# A minibinder for the strand edge and tryptophan loop of a GNAT acetyltransferase

The site on this GNAT-family acetyltransferase from Geodermatophilaceae mixes several kinds of chemistry. An exposed strand edge offers backbone hydrogen bonds, a neighbouring loop displays a tryptophan and a valine, and charges of both signs surround them. A 63-residue minibinder has to cover the greasy surface without stranding the polar groups. All structures and outcomes here are computed predictions, and none comes from an assay.

Target: MEPADRRLFCRLWGRLSRETVYRRFHAPVHALPEESVRRLVTVDHDLREAVVAVVGGEVVGVARYDRPVEDPSTAEIAVLVEDAWQGVGVGRQLLAEVTGLAARRGVRTLTATVQPDNGPVLGLLRRVLPGATLTPEADVYAVTSPLAAPEPLPTAPPRVPVLASATH

Starting binder: MPSLRSFIKNLDPGDAYKAKSYEEAERMAREDGLDPSKYAIPPDYDEDGNLIYLAYPVEIRRL

Folding the sequences together gives this model.
Amino acid sequence: MEPADRRLFCRLWGRLSRETVYRRFHAPVHALPEESVRRLVTVDHDLREAVVAVVGGEVVGVARYDRPVEDPSTAEIAVLVEDAWQGVGVGRQLLAEVTGLAARRGVRTLTATVQPDNGPVLGLLRRVLPGATLTPEADVYAVTSPLAAPEPLPTAPPRVPVLASATH
Amino acid sequence: MPSLRSFIKNLDPGDAYKAKSYEEAERMAREDGLDPSKYAIPPDYDEDGNLIYLAYPVEIRRL
Repeated sequence: MEPADRRLFCRLWGRLSRETVYRRFHAPVHALPEESVRRLVTVDHDLREAVVAVVGGEVVGVARYDRPVEDPSTAEIAVLVEDAWQGVGVGRQLLAEVTGLAARRGVRTLTATVQPDNGPVLGLLRRVLPGATLTPEADVYAVTSPLAAPEPLPTAPPRVPVLASATH
Repeated sequence: MPSLRSFIKNLDPGDAYKAKSYEEAERMAREDGLDPSKYAIPPDYDEDGNLIYLAYPVEIRRL
């Protein structure tokens, strides 16, 4: 992660409402902003991944997946979009990218934990993951969805004999 | 009226749509040839106070 990215995340953190933080973390968050940002951006590009949405040079949202080391065909996903950019396409783009990365890396089951009153995220998950099931668990919904293997990219039909084959 | 998202210093919208919902604005953007998977289309108000939606490019990138 670039040092400039850390500053953008600190600015993002300062713009989040308490409701948005609570819905993402399912608890009040008391850590210093830098520590909270560090948790959001700790990745290894395999078991833990994060993607960000940038508008006008500012980070306005982040989506993550986390794969348990014991069961890496499963990933827990989470999305956070700052209040001013909710409900206007950012979350869908974030989830599409992070779930696409997960699928390409061998994830076949997605999980999520969602507050029951978080209608926007529930609606988003239904659209992005139409096979998802929701199970009430104490104060949250546990969401589970199959995740299909990515389809191989179609090879463009040759109009001229193509000597450059698909990568071997 | 001032932009609702003035905290972003370099914000430059692509197009404005007079629409009553995000879904209507997204449809209008598709008809204009915009790829909605690359834009955020939030509500705002024009100089007369009418509801509009402004298309802003979104970059999705890995950390």

At the outset, binder E59, R61 and L63 pair through their backbones with target V54, V52 and A50. Binder I8, A40, P42 and Y56 gather around target W85, and binder E26 forms a salt bridge with target R92. Each variant is built on the best design so far, the incumbent, and replaces it only if predicted to be better.

## The tryptophan loop and the strand edge

For the binder carrying R5H/I8E/Y56E, predicted association is disfavored relative to the incumbent. Binder R5 gives up its hydrogen bond to the target's A84 backbone and its contact with W85, while position 8 lets go of target G56, E58 and W85. Binder E56 still touches the tryptophan. Carboxylates are probably poor replacements for nonpolar cover here, though the changes cannot be judged separately.

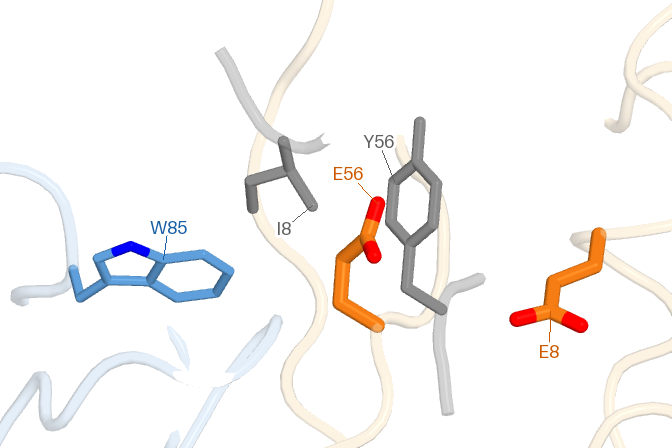
I8E and Y56E near target W85, with the old binder overlaid on the new pose, old side chains in gray, new ones in orange and target residues in blue. Each close-up shows one of several predicted models, with close polar atoms joined by dashes; the text follows the consensus of the predictions, so the two can differ.

The model says R5Y/P36E weakens the interface. Like histidine, tyrosine at binder position 5 finds no lasting partner, and E36 only grazes target R92. Binder I8 also slips off target G56 and E58, and binder Y22 off target V88, suggesting a disturbance that spreads beyond the changed residues.

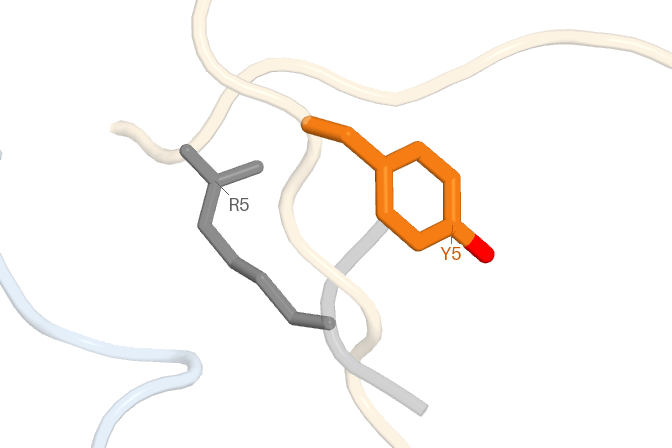
R5Y with the old binder overlaid on the new pose, and no target residue near enough to draw.

The predicted outcome of I60V is essentially no change, so the incumbent stays. The binder's isoleucine lies against target A53, Q93, L94 and E97, whereas valine keeps only E97. Both are β-branched and suit a strand, which may matter more than the extra methyl group.

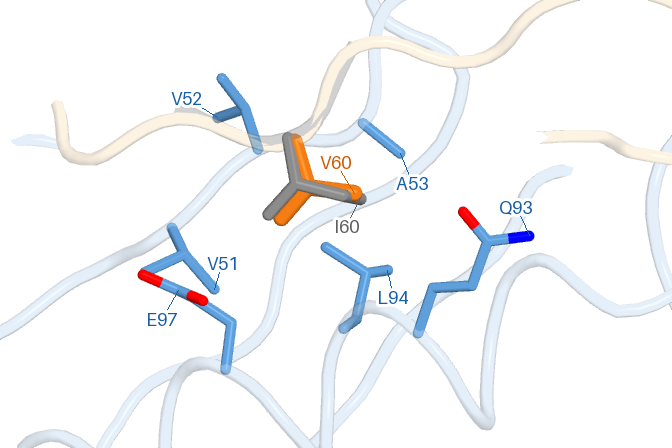
I60V among target V51, A53, Q93, L94 and E97.

In the prediction, E26G/E59D/L63Y seems to hurt. Glycine removes the salt bridge to target R92 and is a poor helix former. Binder D59 and Y63 preserve the backbone pairing, but the tyrosine trades target V52 for D5, and binder R61 loses its salt bridge to that aspartate. Either end of the interface could account for the loss.

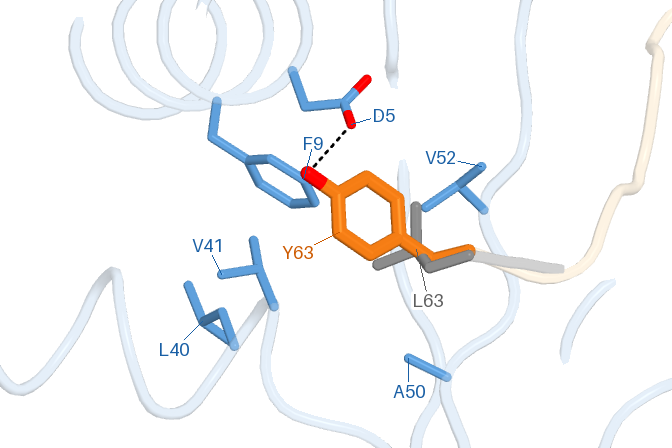
L63Y beside target D5, F9, V41, A50 and V52.

## The binder's loops and the charged rim

P36V is worth a look, because it improves predicted binding and becomes the incumbent. Proline and valine alike only brush target Q93, and binder R61 actually loses its packing against target V52, so the contacts do not explain the gain. Removing the proline ring might let the binder's loop settle more comfortably.

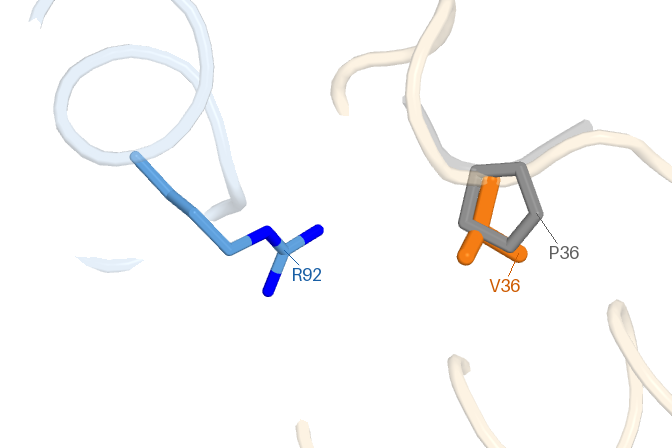
P36V near target R92.

With S37L/R62E, predicted association is strongly disfavored against the incumbent. Binder L37 gains target G89, V90 and Q93, and E62 turns a repulsion from target R105 into a salt bridge, although it now sits near the like-charged target E49. But the pose shifts, separating binder I8, Y22 and E26 from target W85, V88 and R92, respectively. The new contacts appear to come at the expense of the overall fit.

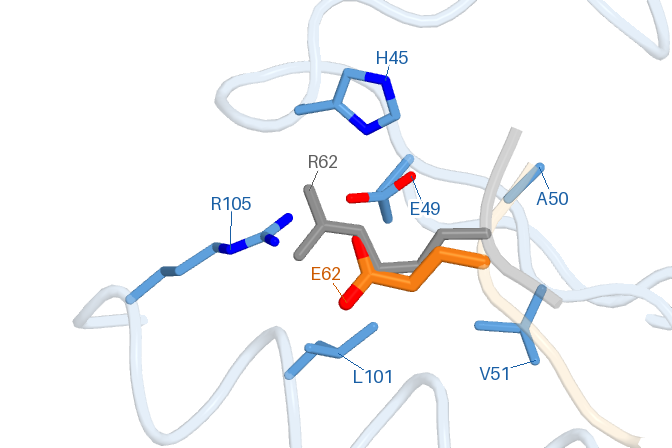
R62E with target E49, L101 and R105.

According to the model, F7R/I8F/S37D strengthens the interface, and all three changes are carried forward. Where binder I8 touches only target W85, phenylalanine reaches R15, E58 and E82 as well. Binder R7 leaves target E58 and barely reaches A84, while D37, like the serine, skims target Q93. The broad aromatic face is an appealing explanation, but it is not tested alone.

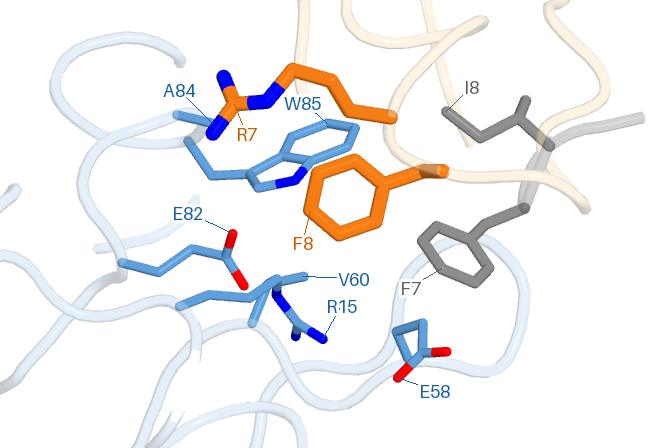
I8F and F7R near target R15, E58, E82, A84 and W85, with the old binder overlaid on the new pose.

On this new incumbent, the outcome of I60V is again no real change in predicted engagement, and it is not kept. The side chain's contacts shrink to target E97, binder R61 regains target V52, and binder R62 loses a salt bridge with target E49. These shifts may cancel, or simply count for little.

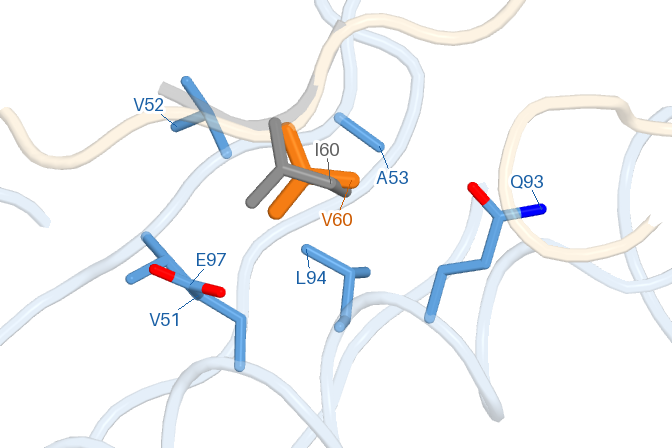
I60V beside target V52, A53, Q93, L94 and E97.

## The ring of side chains around W85

The L4D/F8I/A40R changes seem to hurt badly, leaving no reliable predicted pose. In the incumbent, all three binder residues touch target W85. Putting charges at two of them and shrinking the third plausibly dismantles the tryptophan's nonpolar surroundings, but there are no trustworthy new contacts to inspect.

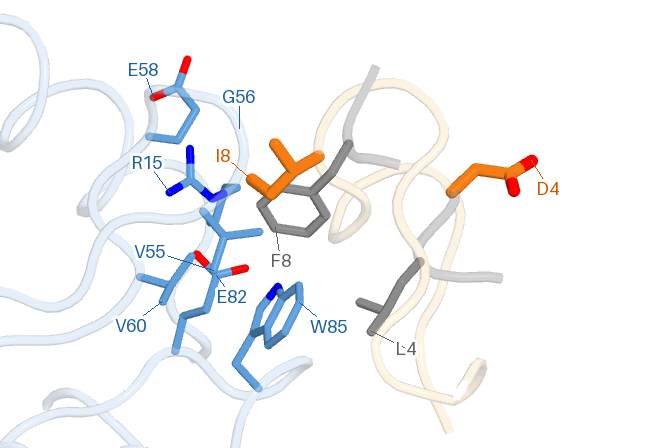
F8I and L4D with target R15, E58, E82 and W85.

P42R deserves a look, because it impairs predicted binding on its own. The arginine retains the proline's contacts with target W85 and V88 and adds a hydrogen bond to the A84 backbone. However, binder L4 and F8 both come off W85, and F8 also leaves target E82. The compact proline probably leaves room for its neighbours in a way that a long, flexible side chain cannot.

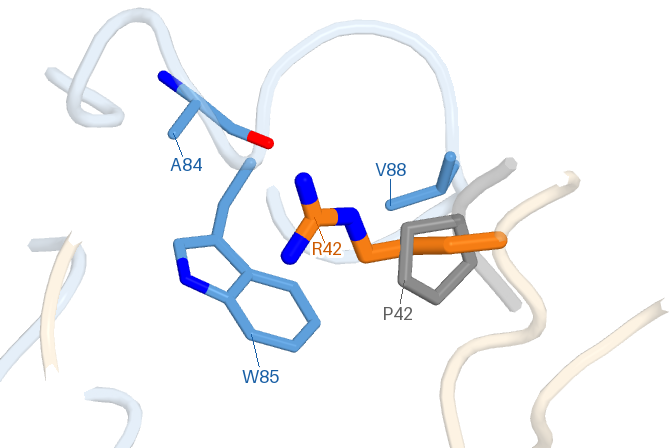
P42R against target A84, W85 and V88.

## Outlying loop positions and the middle of the strand

For P2K/K9R/I60V, predicted association is on par with the incumbent, which stays. Binder positions 2 and 9 have no persistent target contact before or after, and V60 again holds only target E97. The added charge at position 2 apparently has nothing to act on.

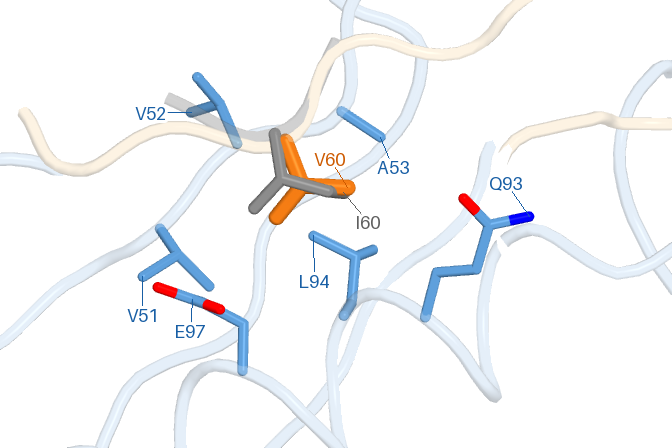
I60V near target V51, A53, L94 and E97.

The model says S21T/I60V leaves the interface about as strong as before, so neither change is adopted. Binder position 21 stays clear of the target as serine or threonine. V60 touches target V51 as well as E97 this time, with no evident benefit.

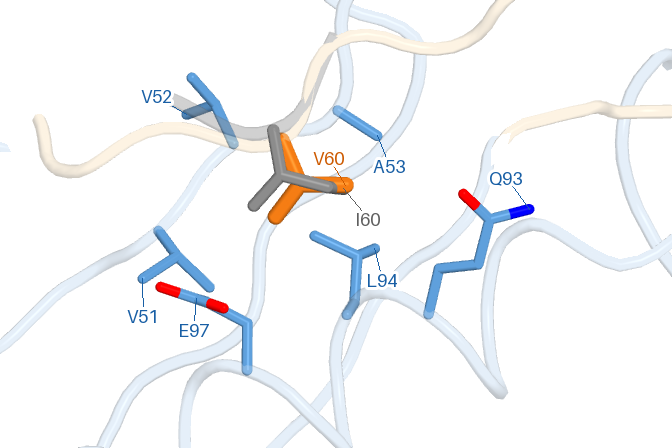
I60V with target V51, A53, Q93 and E97.

The outcome of F8I/D37S/I41L is a large loss in predicted engagement. Back as isoleucine, binder position 8 keeps target W85 but gives up R15, E58 and E82. Binder S37 still skims target Q93, and L41 retains the backbone hydrogen bond to target V88. This fits a useful role for the phenylalanine, although losing the aspartate or reshaping position 41 could also contribute.

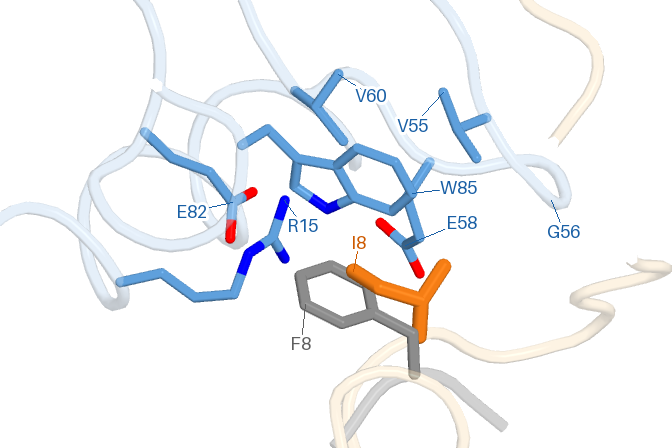
F8I with target R15, E58, E82 and W85.

In the model, N10P/I60V seems to help, and the pair joins the incumbent. Binder P10 drops the asparagine's contact with target G56, while F8 exchanges target R15 and E82 for V55. Binder V60 now lies against target V51, A53 and E97. Since I60V alone is neutral on the same background, the proline probably makes the difference, by itself or with the valine, perhaps by restraining the loop that carries F8.

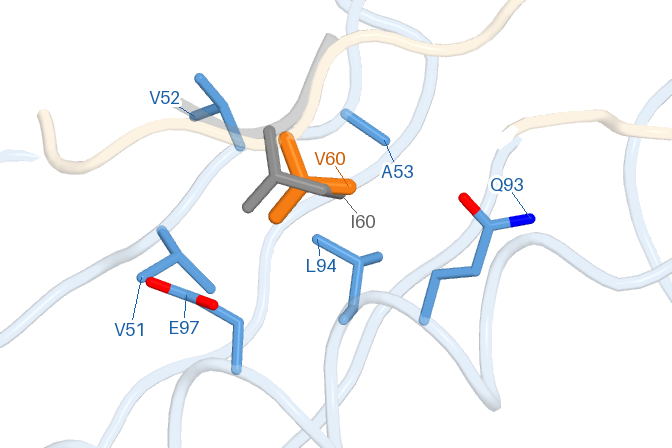
I60V against target V51, A53 and E97.

## The V88 loop and the adjoining helix

K38M/I41V is worth examining, because it severely impairs predicted binding, with no dependable pose remaining. In the incumbent, binder K38 hardly touches target Q93, and I41 hydrogen-bonds to target V88 through its backbone. Valine could in principle make the same bond, so the contacts do not explain the failure. These side chains may help shape the binder's own loop.

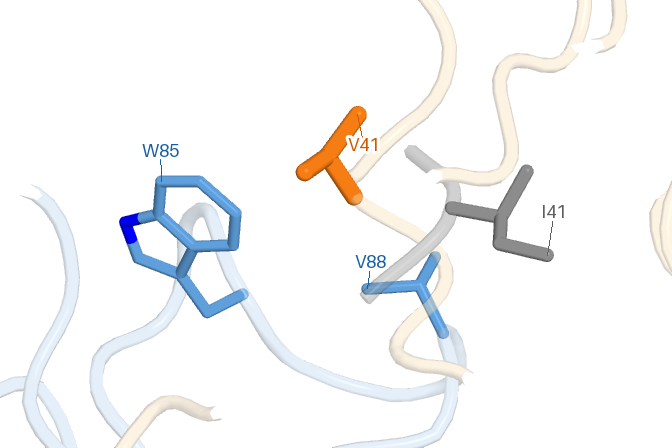
I41V near target W85 and V88, with the variant overlaid on the earlier design's pose.

With Y22Q, predicted association is disfavored relative to the incumbent. The binder's tyrosine rests on target V88 and hydrogen-bonds to R92, while glutamine keeps only the V88 contact. Binder E26 loses its salt bridge to R92 too, and binder I41 its backbone bond to V88. The rigid ring and its hydroxyl appear to hold this whole corner in register.

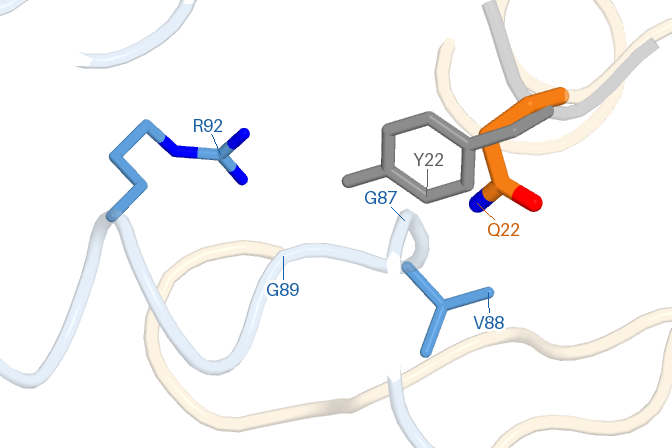
Y22Q beside target G87, V88, G89 and R92.

## Between the tryptophan and the strand

The model says A40S/V58A/E59D greatly weakens the interface, and it cannot place the binder with confidence. In the incumbent, binder A40 touches target W85, V58 sits on target A53, and E59 pairs with target V54. The changes add polarity by the tryptophan, trim a nonpolar contact and introduce a poor strand former. Aspartate preserves the pairing in an earlier variant, so it is not necessarily the cause.

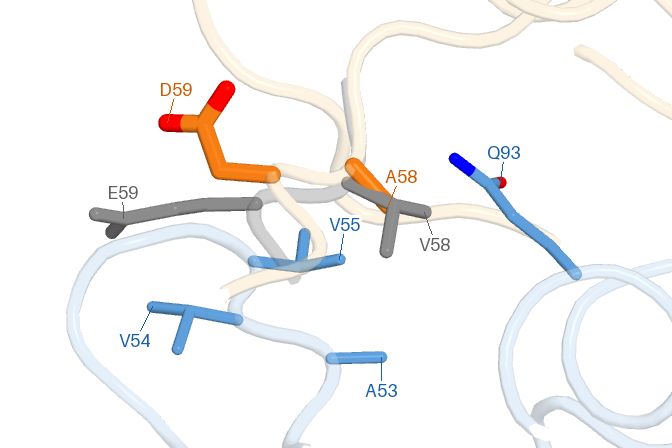
E59D and V58A with target A53, V54, V55 and Q93.

For predicted engagement, the outcome of A40F/V60I is a large loss. Binder F40 reaches beyond target W85 to A53, V55, V90 and Q93, while I60 swaps target V51 for L94. Meanwhile, binder E26 and D37 lose their salt bridges to target R92, and binder Y39 loses its backbone hydrogen bond to Q93. Position 60 has tolerated either residue, so the likelier cause is the phenylalanine wedging the surfaces apart.

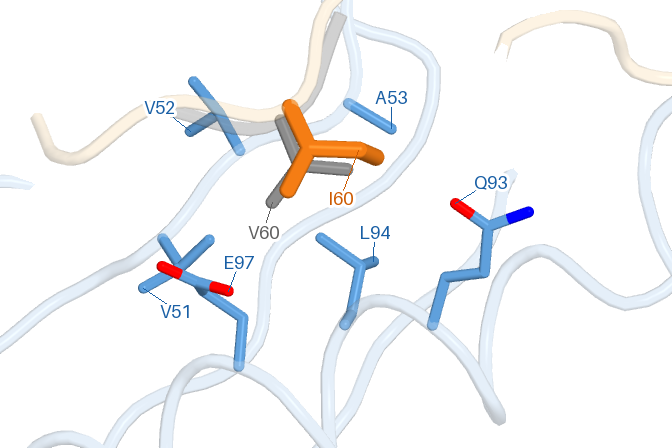
V60I among target V51, A53, L94 and E97.

## What this target wants

The best design carries F7R/I8F/N10P/P36V/S37D/I60V. It has a confidently modelled interface and is predicted to bind far better than the start.

Final binder: MPSLRSRFKPLDPGDAYKAKSYEEAERMAREDGLDVDKYAIPPDYDEDGNLIYLAYPVEVRRL

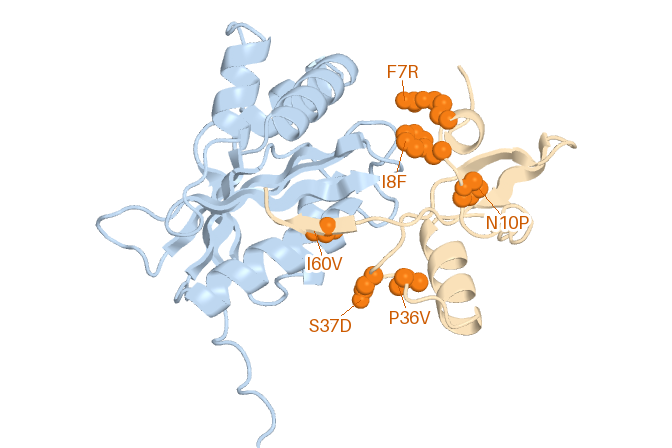
The final complex, with the target in pale blue, the binder in pale orange and side chains that differ from the start as orange spheres.

The predictions favor a binder strand whose positions 59, 61 and 63 pair with target V54, V52 and A50. Either valine or isoleucine serves at binder position 60, and the final design keeps nonpolar V58 on target A53 and L63 against target F9 and V41. Around target W85, the preferred arrangement is a nonpolar cradle of binder L4, an aromatic F8, a small A40, a compact P42 and Y56.

At target V88 and R92, the predictions favor tyrosine at binder position 22, with acidic E26 and D37 meeting the arginine and the backbone of I41 bonded to V88. Valine at binder position 36, and probably proline at 10, seem to help indirectly.

The changes to avoid, by these predictions, are new charges in the tryptophan's cradle, loss of the tyrosine at 22, and probably bulk at 40 or substitution at 41, though those last two are tested only alongside other changes. An extra hydrogen bond or a larger hydrophobic contact is not favored when it displaces the contacts around it.